Tuning a minibinder against a gamma-butyrobetaine hydroxylase-like domain

The target is a gamma-butyrobetaine hydroxylase-like N-terminal domain-containing protein from Chloroflexota, possibly just one domain of it.

Target sequence: MNIPEEIKLLPDGIHILWNDGVWCSYEYRTVRFQCGCAHCVNEMTGVRVISLSEISSDIQAIDYMYIGKYAVQFLWTDLHTTGIYPFETLRKLCETQNQ

Starting binder: SFSDEEIEEFAKFFLRMLKRSPKKREAFLKFAEENGISEDDITEENLAEIFKKYKDSPDFLEFMKEIAKAD

Modelled complex:
């Protein structure tokens, strides 16, 4: 199981060093769009209820916090914080981006 | 209920961040002074009320982007 060794919030995005030595870089807007909380995804249908156009192109994460040993939560510049991002989700997103 | 509860959670997280980051705290205190917010008013409860009041203000949202860059 991949676990972050380091998370950096840099001007160009979120950077994660995984415990297997892989660095992943994520655009802020991409991660913000992937928020799976009840305000971003319809619980009944599983369909995303926000569009990419509703997210500012200069969205950033202000801070992060680990949730147990399995996820991370971000504090966003649009005052959003309710998204929980499992490490597995973030790692898969990185692998998809590199393909 | 969602909107108010989300902002309360945001304020709690934000205050925790201020305790961990001196540079972000300094940036927020400068913003607070410019907007007539006393340092004594920077509490979890008051911060939630401030964020509820200003959540749609373009100037406030722009400040949030500035604090994200403060390091």
């Amino acid at each position: 199981m991949n676990i972050p060794e380091e998370i950096k919030l840099l001007p160009d995005g979120i950077h994660i060093l995984w415990n297997d030595g892989v660095w992943c870089s994520y655009e802020y807007r991409t991660v913000r769009f992937q928020c799976g909380c009840a305000h971003c995804v319809n619980e009944m249908t599983g369909v995303r209820v926000i569009s990419l156009s509703e997210i500012s192109s200069d969205i950033q994460a202000i801070d992060y916090m680990y949730i147990g040993k399995y996820a991370v939560q971000f504090l966003w510049t649009d005052l959003h914080t309710t998204g929980i991002y499992p490490f597995e989700t973030l790692r898969k997103l990185c692998e998809t981006q590199n393909q | 209920s969602f909107s108010d509860e989300e902002i309360e959670e945001f304020a709690k997280f934000f205050l925790r961040m201020l305790k961990r980051s001196p540079k972000k705290r300094e940036a927020f205190l400068k913003f607070a002074e410019e907007n007539g917010i006393s340092e004594d008013d920077i509490t979890e409860e008051n911060l939630a009320e401030i964020f509820k009041k200003y959540k749609d203000s373009p100037d406030f949202l722009e400040f949030m982007k500035e604090i994200a860059k403060a390091d």

Every structure and binding effect here is a computed estimate, not a measurement.

Problem: Binder Met17, in helix 1, touches target Ile62, Asp63 and Leu75, while binder Arg20 forms a salt bridge with that aspartate. With p.Met17Arg and p.Arg20His, would you expect a stronger or weaker binder?

Solution: Far weaker, by prediction, with no reliable bound arrangement. Pushing a charged arginine against hydrophobic side chains may be the trouble, though this step cannot separate the replacements. The starting design remains the parent sequence.

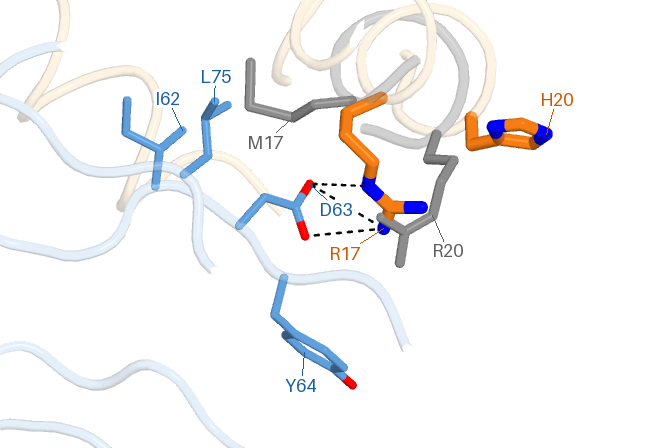
Replacements p.Met17Arg and p.Arg20His, with old side chains gray, new ones orange, and target Ile62, Asp63 and Leu75 blue. Only one of the repeated predictions is pictured each time, with dashes for its possible hydrogen bonds; the text goes by what most predictions agree on, which may be fewer bonds.

Problem: Binder Glu6, in helix 1, touches target His39 and hydrogen-bonds to target His80. Binder Met64, in helix 4, meets target Thr77 and Leu79. Is the p.Glu6Gln, p.Met64Phe variant predicted to hold on as well as before?

Solution: No, less well, and it is dropped. Gln6 loses the hydrogen bond. Phe64 reaches target Ile62, but binder Phe60 leaves target Leu79. Either the lost bond or the bulky ring could be responsible.

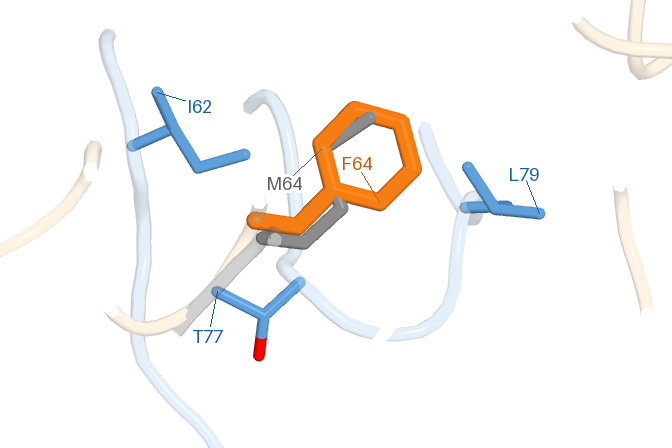
Replacement p.Met64Phe beside target Ile62, Thr77 and Leu79.

Problem: Binder Lys24, in helix 2, rests against target Ile62. Does p.Lys24Ile undermine the parent sequence's predicted binding?

Solution: Yes, severely, and it is discarded. No convincing complex emerges, so contacts cannot explain the loss. Perhaps this site needs a long, flexible side chain with a polar tip.

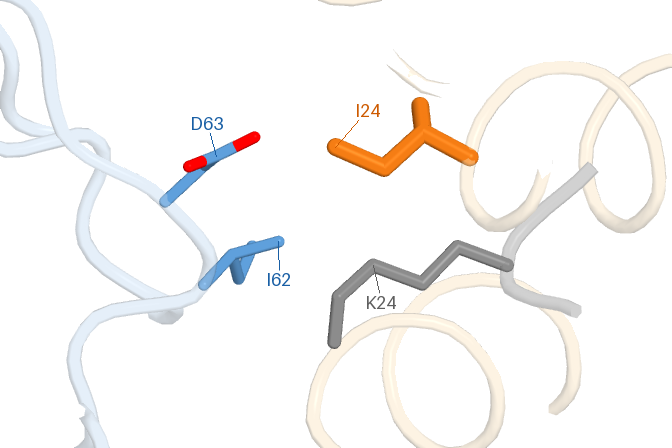
Replacement p.Lys24Ile near target Ile62 and Asp63.

Problem: Binder Phe2, in the N-terminal loop, has no steady target contact, and binder Lys65, in helix 4, forms a salt bridge with target Asp58. Do p.Phe2Met and p.Lys65Glu raise, lower or preserve predicted binding?

Solution: They lower it, so neither is kept. Met2 finds target Leu79, but Glu65 disengages. Repulsion between the glutamate and target Asp58 is a plausible cause.

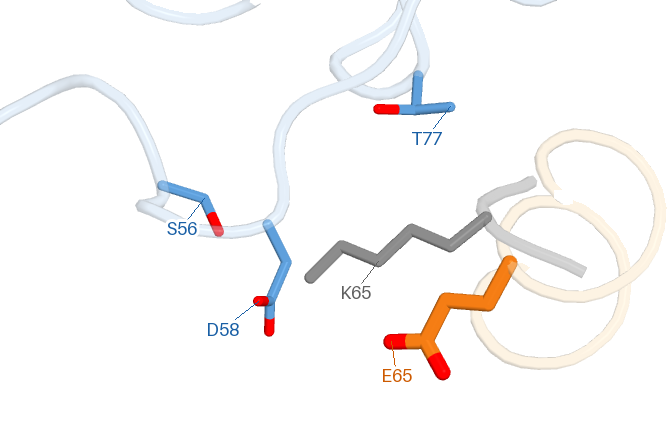
Replacement p.Lys65Glu with target Ser56, Asp58 and Thr77.

Problem: Binder Ala68, late in helix 4, sits against target Gln60 and Ile62. What is the expected affinity change for p.Ala68Glu?

Solution: A large decrease, and the alanine stays. Glu68 touches the same residues, while binder Met64 loses target Leu79. A larger, charged group probably fits this snug spot poorly, and new backbone hydrogen bonds elsewhere do not compensate.

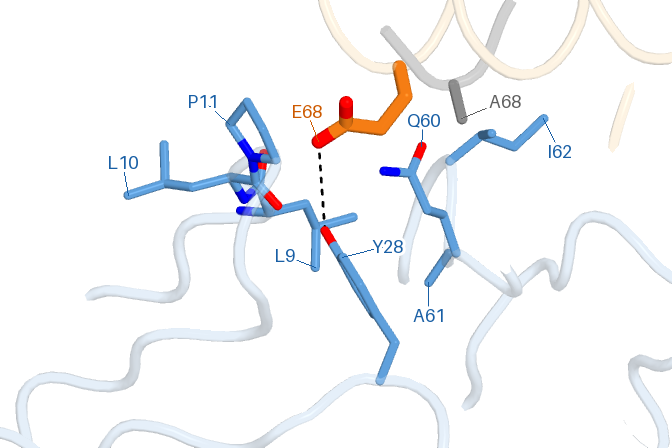
Replacement p.Ala68Glu among target Leu9, Gln60, Ala61 and Ile62.

Problem: In helix 1, binder Phe10 covers target Leu75, Leu79 and Thr81, and binder Phe14 also touches that Leu75. Is the p.Phe10Val, p.Phe14Met variant predicted to be the better binder?

Solution: No, it is predicted to be far worse and is set aside. Val10 reaches only target Leu79, Met14 keeps target Leu75, and the binder's Lys65 salt bridge disappears. Removing both rings likely leaves this hydrophobic patch underfilled.

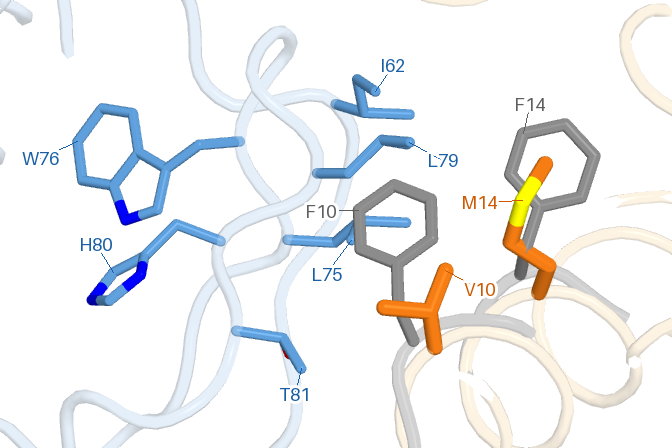
Replacements p.Phe10Val and p.Phe14Met around target Leu75, Leu79 and Thr81.

Problem: Binder Met64 contacts target Thr77 and Leu79, while the binder's C-terminal Asp71 has no lasting partner. Would you expect p.Met64Leu with p.Asp71Asn to bind more strongly or more weakly?

Solution: More strongly, by prediction, and this becomes the parent sequence. Leu64 adds target Ile62, and Asn71 hydrogen-bonds to the backbone of target Leu9. Either may help. Phe64 also reached that isoleucine, so the contact alone is no guarantee.

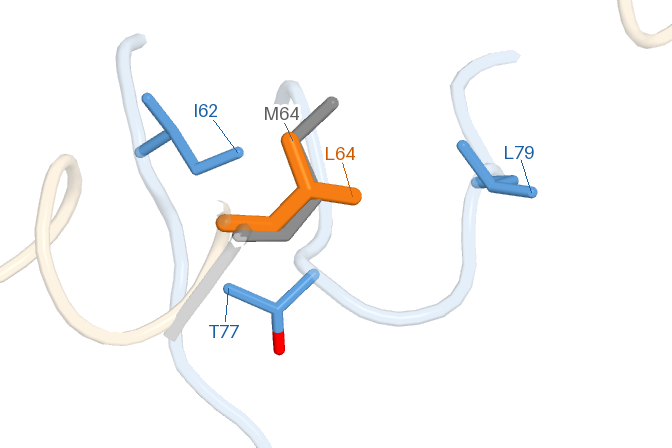
Replacement p.Met64Leu with target Ile62, Thr77 and Leu79.

Problem: Binder Phe10 lies across target Leu75, Leu79 and Thr81. Does the p.Phe10Tyr variant hold on as well in the prediction?

Solution: Yes, even better, and it becomes the parent sequence. Tyr10 keeps those neighbors, adds target Trp76 and His80, and hydrogen-bonds to the tryptophan's backbone. Tyrosine likely suits the site because its ring covers the leucines while its hydroxyl finds a polar partner.

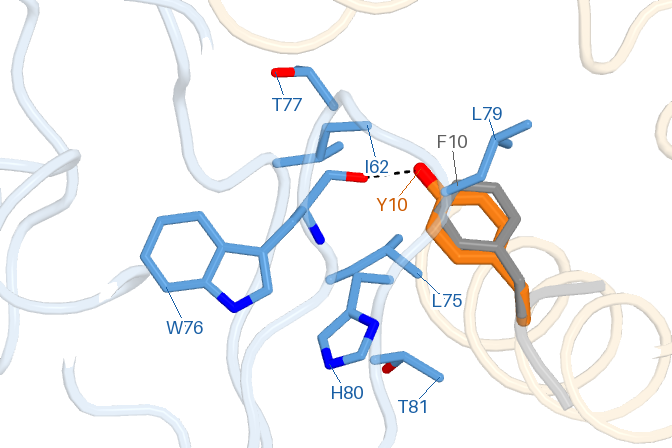
Replacement p.Phe10Tyr among target Leu75, Trp76, Leu79, His80 and Thr81.

Problem: Binder Glu9, in helix 1, now hydrogen-bonds to target Gln73 and touches target Thr81, next to binder Tyr10 with its bond to target Trp76. Do p.Glu9Leu and p.Tyr10Met undermine predicted binding?

Solution: Yes, and both are dropped. Leu9 of the binder makes no steady contact, and Met10 retains only target Thr81. The lost hydrogen bonds and aromatic coverage probably share the blame.

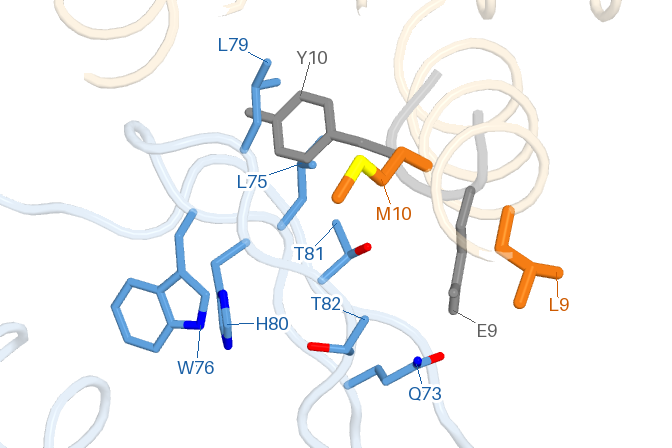
Replacements p.Glu9Leu and p.Tyr10Met near target Gln73, Trp76 and Thr81.

Problem: Binder Met17 still meets target Ile62, Asp63 and Leu75, and binder Arg20 pairs with the aspartate. Do p.Met17Ala and p.Arg20His raise, lower or preserve modelled binding?

Solution: They preserve it, and the parent sequence stands. Ala17 touches only target Asp63, His20 hydrogen-bonds to it, and binder Phe14 picks up target Ile62. This suggests Arg17 was the main problem in the first step, although the parent sequence has changed since.

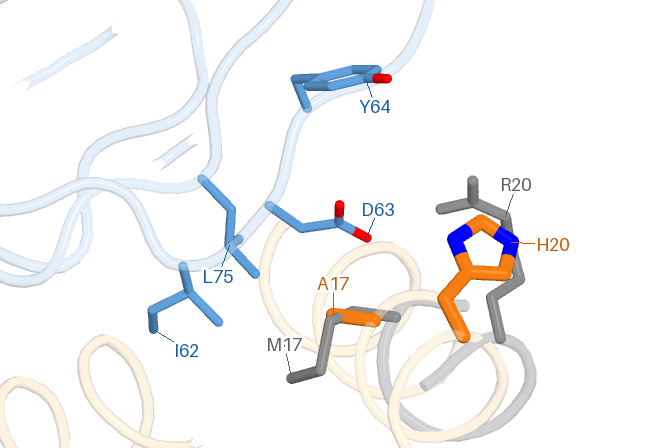
Replacements p.Met17Ala and p.Arg20His beside target Ile62, Asp63 and Leu75.

Problem: Binder Lys65 touches target Thr77 and forms its salt bridge with target Asp58. What affinity change is expected from p.Lys65Leu?

Solution: None to speak of, so the lysine stays. Leu65 lies against target Asp58, Gln60 and Thr77, perhaps trading charge pairing for surface contact. The salt bridge looks dispensable, which fits the idea that Glu65 hurt through repulsion.

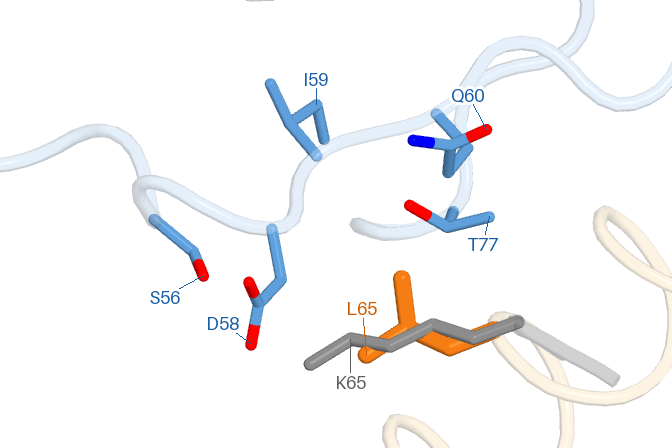
Replacement p.Lys65Leu with target Asp58, Gln60 and Thr77.

Problem: Binder Glu9 bonds to target Gln73, and binder Tyr10 spans the target's Leu75 to Thr81 region. Is the p.Glu9Lys, p.Tyr10Asn variant predicted to be the better binder?

Solution: No, it is predicted to be far worse and is discarded. Lys9 only grazes target Thr81. Asn10 touches that threonine and hydrogen-bonds to the backbone of target Leu79, while binder Phe14 loses target Leu75. A small polar residue apparently cannot stand in for the ring, though Lys9 may contribute.

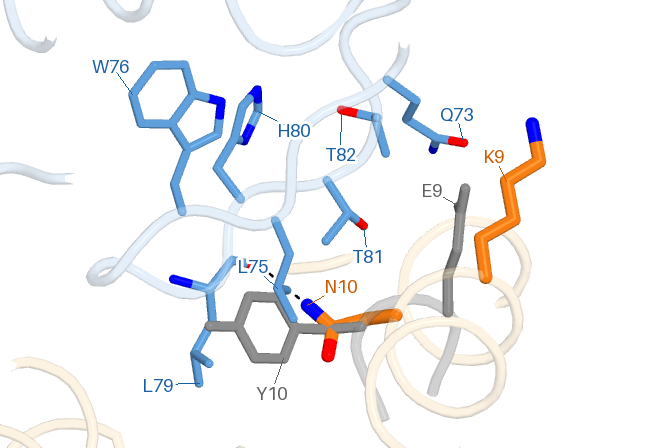
Replacements p.Glu9Lys and p.Tyr10Asn near target Gln73, Leu79 and Thr81.

Problem: Binder Lys55, in helix 3, and Phe60, in helix 4, each just brush target Leu79. Would you expect p.Lys55Leu with p.Phe60Met to give a stronger or weaker binder?

Solution: Weaker, by prediction, so neither is carried forward. Leu55 settles against target Leu79 and Met60 drifts off. These contacts explain little; the phenylalanine may help support the binder's own fold.

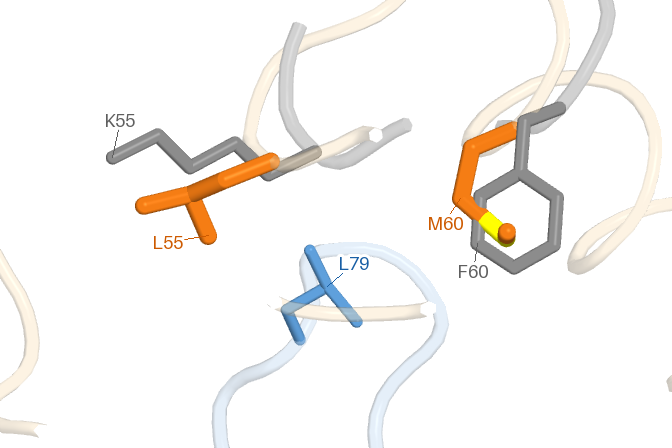
Replacements p.Lys55Leu and p.Phe60Met beside target Leu79.

Problem: Binder Ser1, at the N-terminus, skims target His39. Is p.Ser1Asn predicted to hold on just as well?

Solution: Yes, about equally, and the parent sequence is unchanged. Asn1 makes the same glancing contact, so this end probably contributes little.

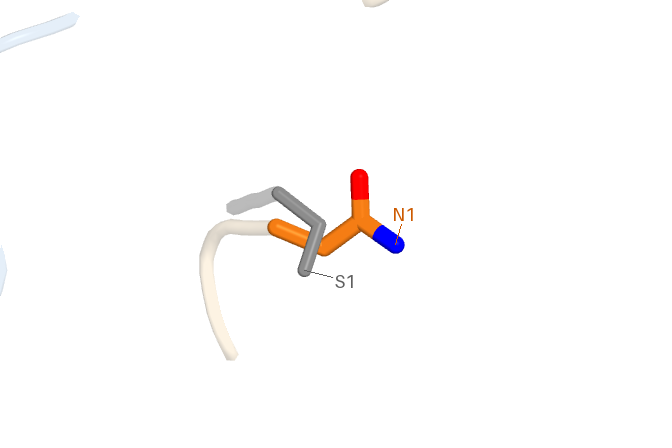
Replacement p.Ser1Asn, with no target residue close enough to draw.

Problem: Binder Ser1 skims target His39, and binder Phe14 leans on target Leu75. Does p.Ser1Asn with p.Phe14Ala undermine predicted binding?

Solution: Yes, and the pair is dropped. Asn1 behaves as before, while Ala14 scarcely reaches the leucine. Since p.Ser1Asn alone is neutral, the loss points to position 14, where removing the ring likely leaves a hydrophobic gap.

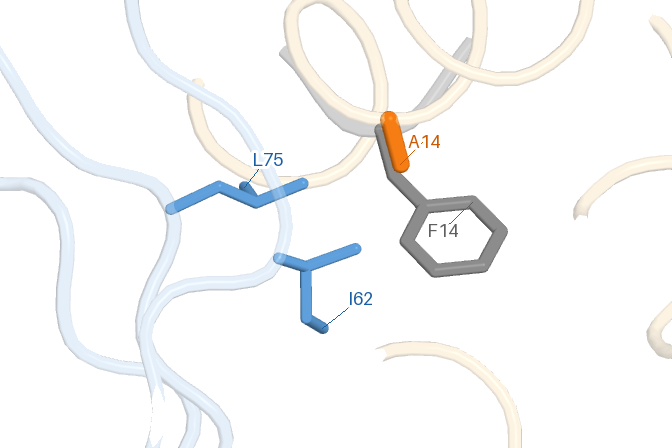
Replacement p.Phe14Ala near target Ile62 and Leu75.

Problem: Binder Phe2 now touches target Leu79, while binder Ile67, in helix 4, only grazes target Ile62. Do p.Phe2Val and p.Ile67Leu raise, lower or preserve predicted binding?

Solution: They raise it, and both are kept. Val2 maintains its contact, and Leu67 sits properly against target Ile62. Binder Glu6 bonds to target His80 again, and binder Phe60 takes over from Leu61 at target Leu79. Better shape matching is plausible, but neither replacement can be credited alone.

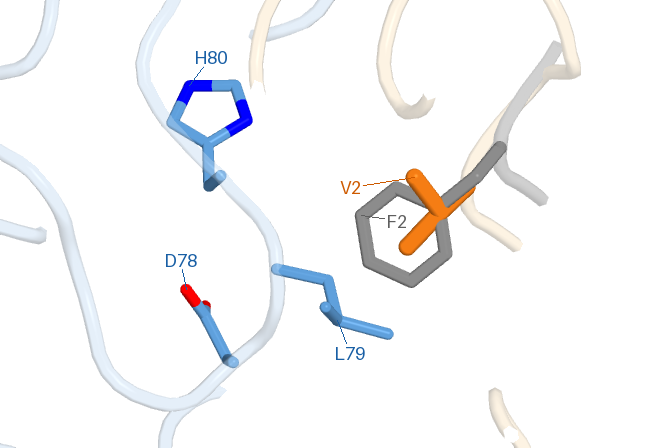
Replacement p.Phe2Val beside target Asp78, Leu79 and His80.

This variant is the best overall, predicted to bind far better than the start, with a confidently modelled interface. It carries p.Phe2Val, p.Phe10Tyr, p.Met64Leu, p.Ile67Leu and p.Asp71Asn.

Final binder: SVSDEEIEEYAKFFLRMLKRSPKKREAFLKFAEENGISEDDITEENLAEIFKKYKDSPDFLEFLKELAKAN

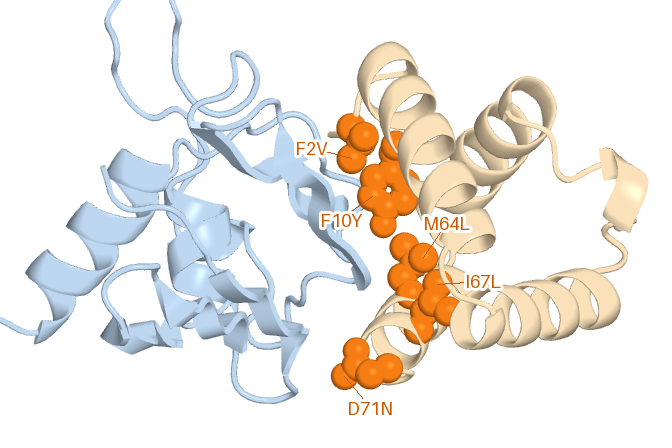
The final complex, with the target pale blue, the binder pale orange and changed side chains as orange spheres.

The predictions favor a binder that covers target Ile62, Leu75 and Leu79 with well-fitted hydrophobic side chains. On binder helix 1, that means tyrosine at 10, which also bonds to the target's Trp76 backbone, and phenylalanine at 14. Binder Phe13, never varied, lies across the neighboring strands. On helix 4, the favored set is Phe60, leucines at 64 and 67, and a small alanine at 68, with Lys24 retained in helix 2.

Around the rim, binder Glu6, Glu9 and Asn71 supply hydrogen bonds, though their individual value is untested. The salt bridges from binder Arg20 and Lys65 appear replaceable. The predictions disfavor losing the rings at binder positions 10 and 14, isoleucine at 24 and glutamate at 68, and probably also arginine at 17 or a negative charge facing target Asp58.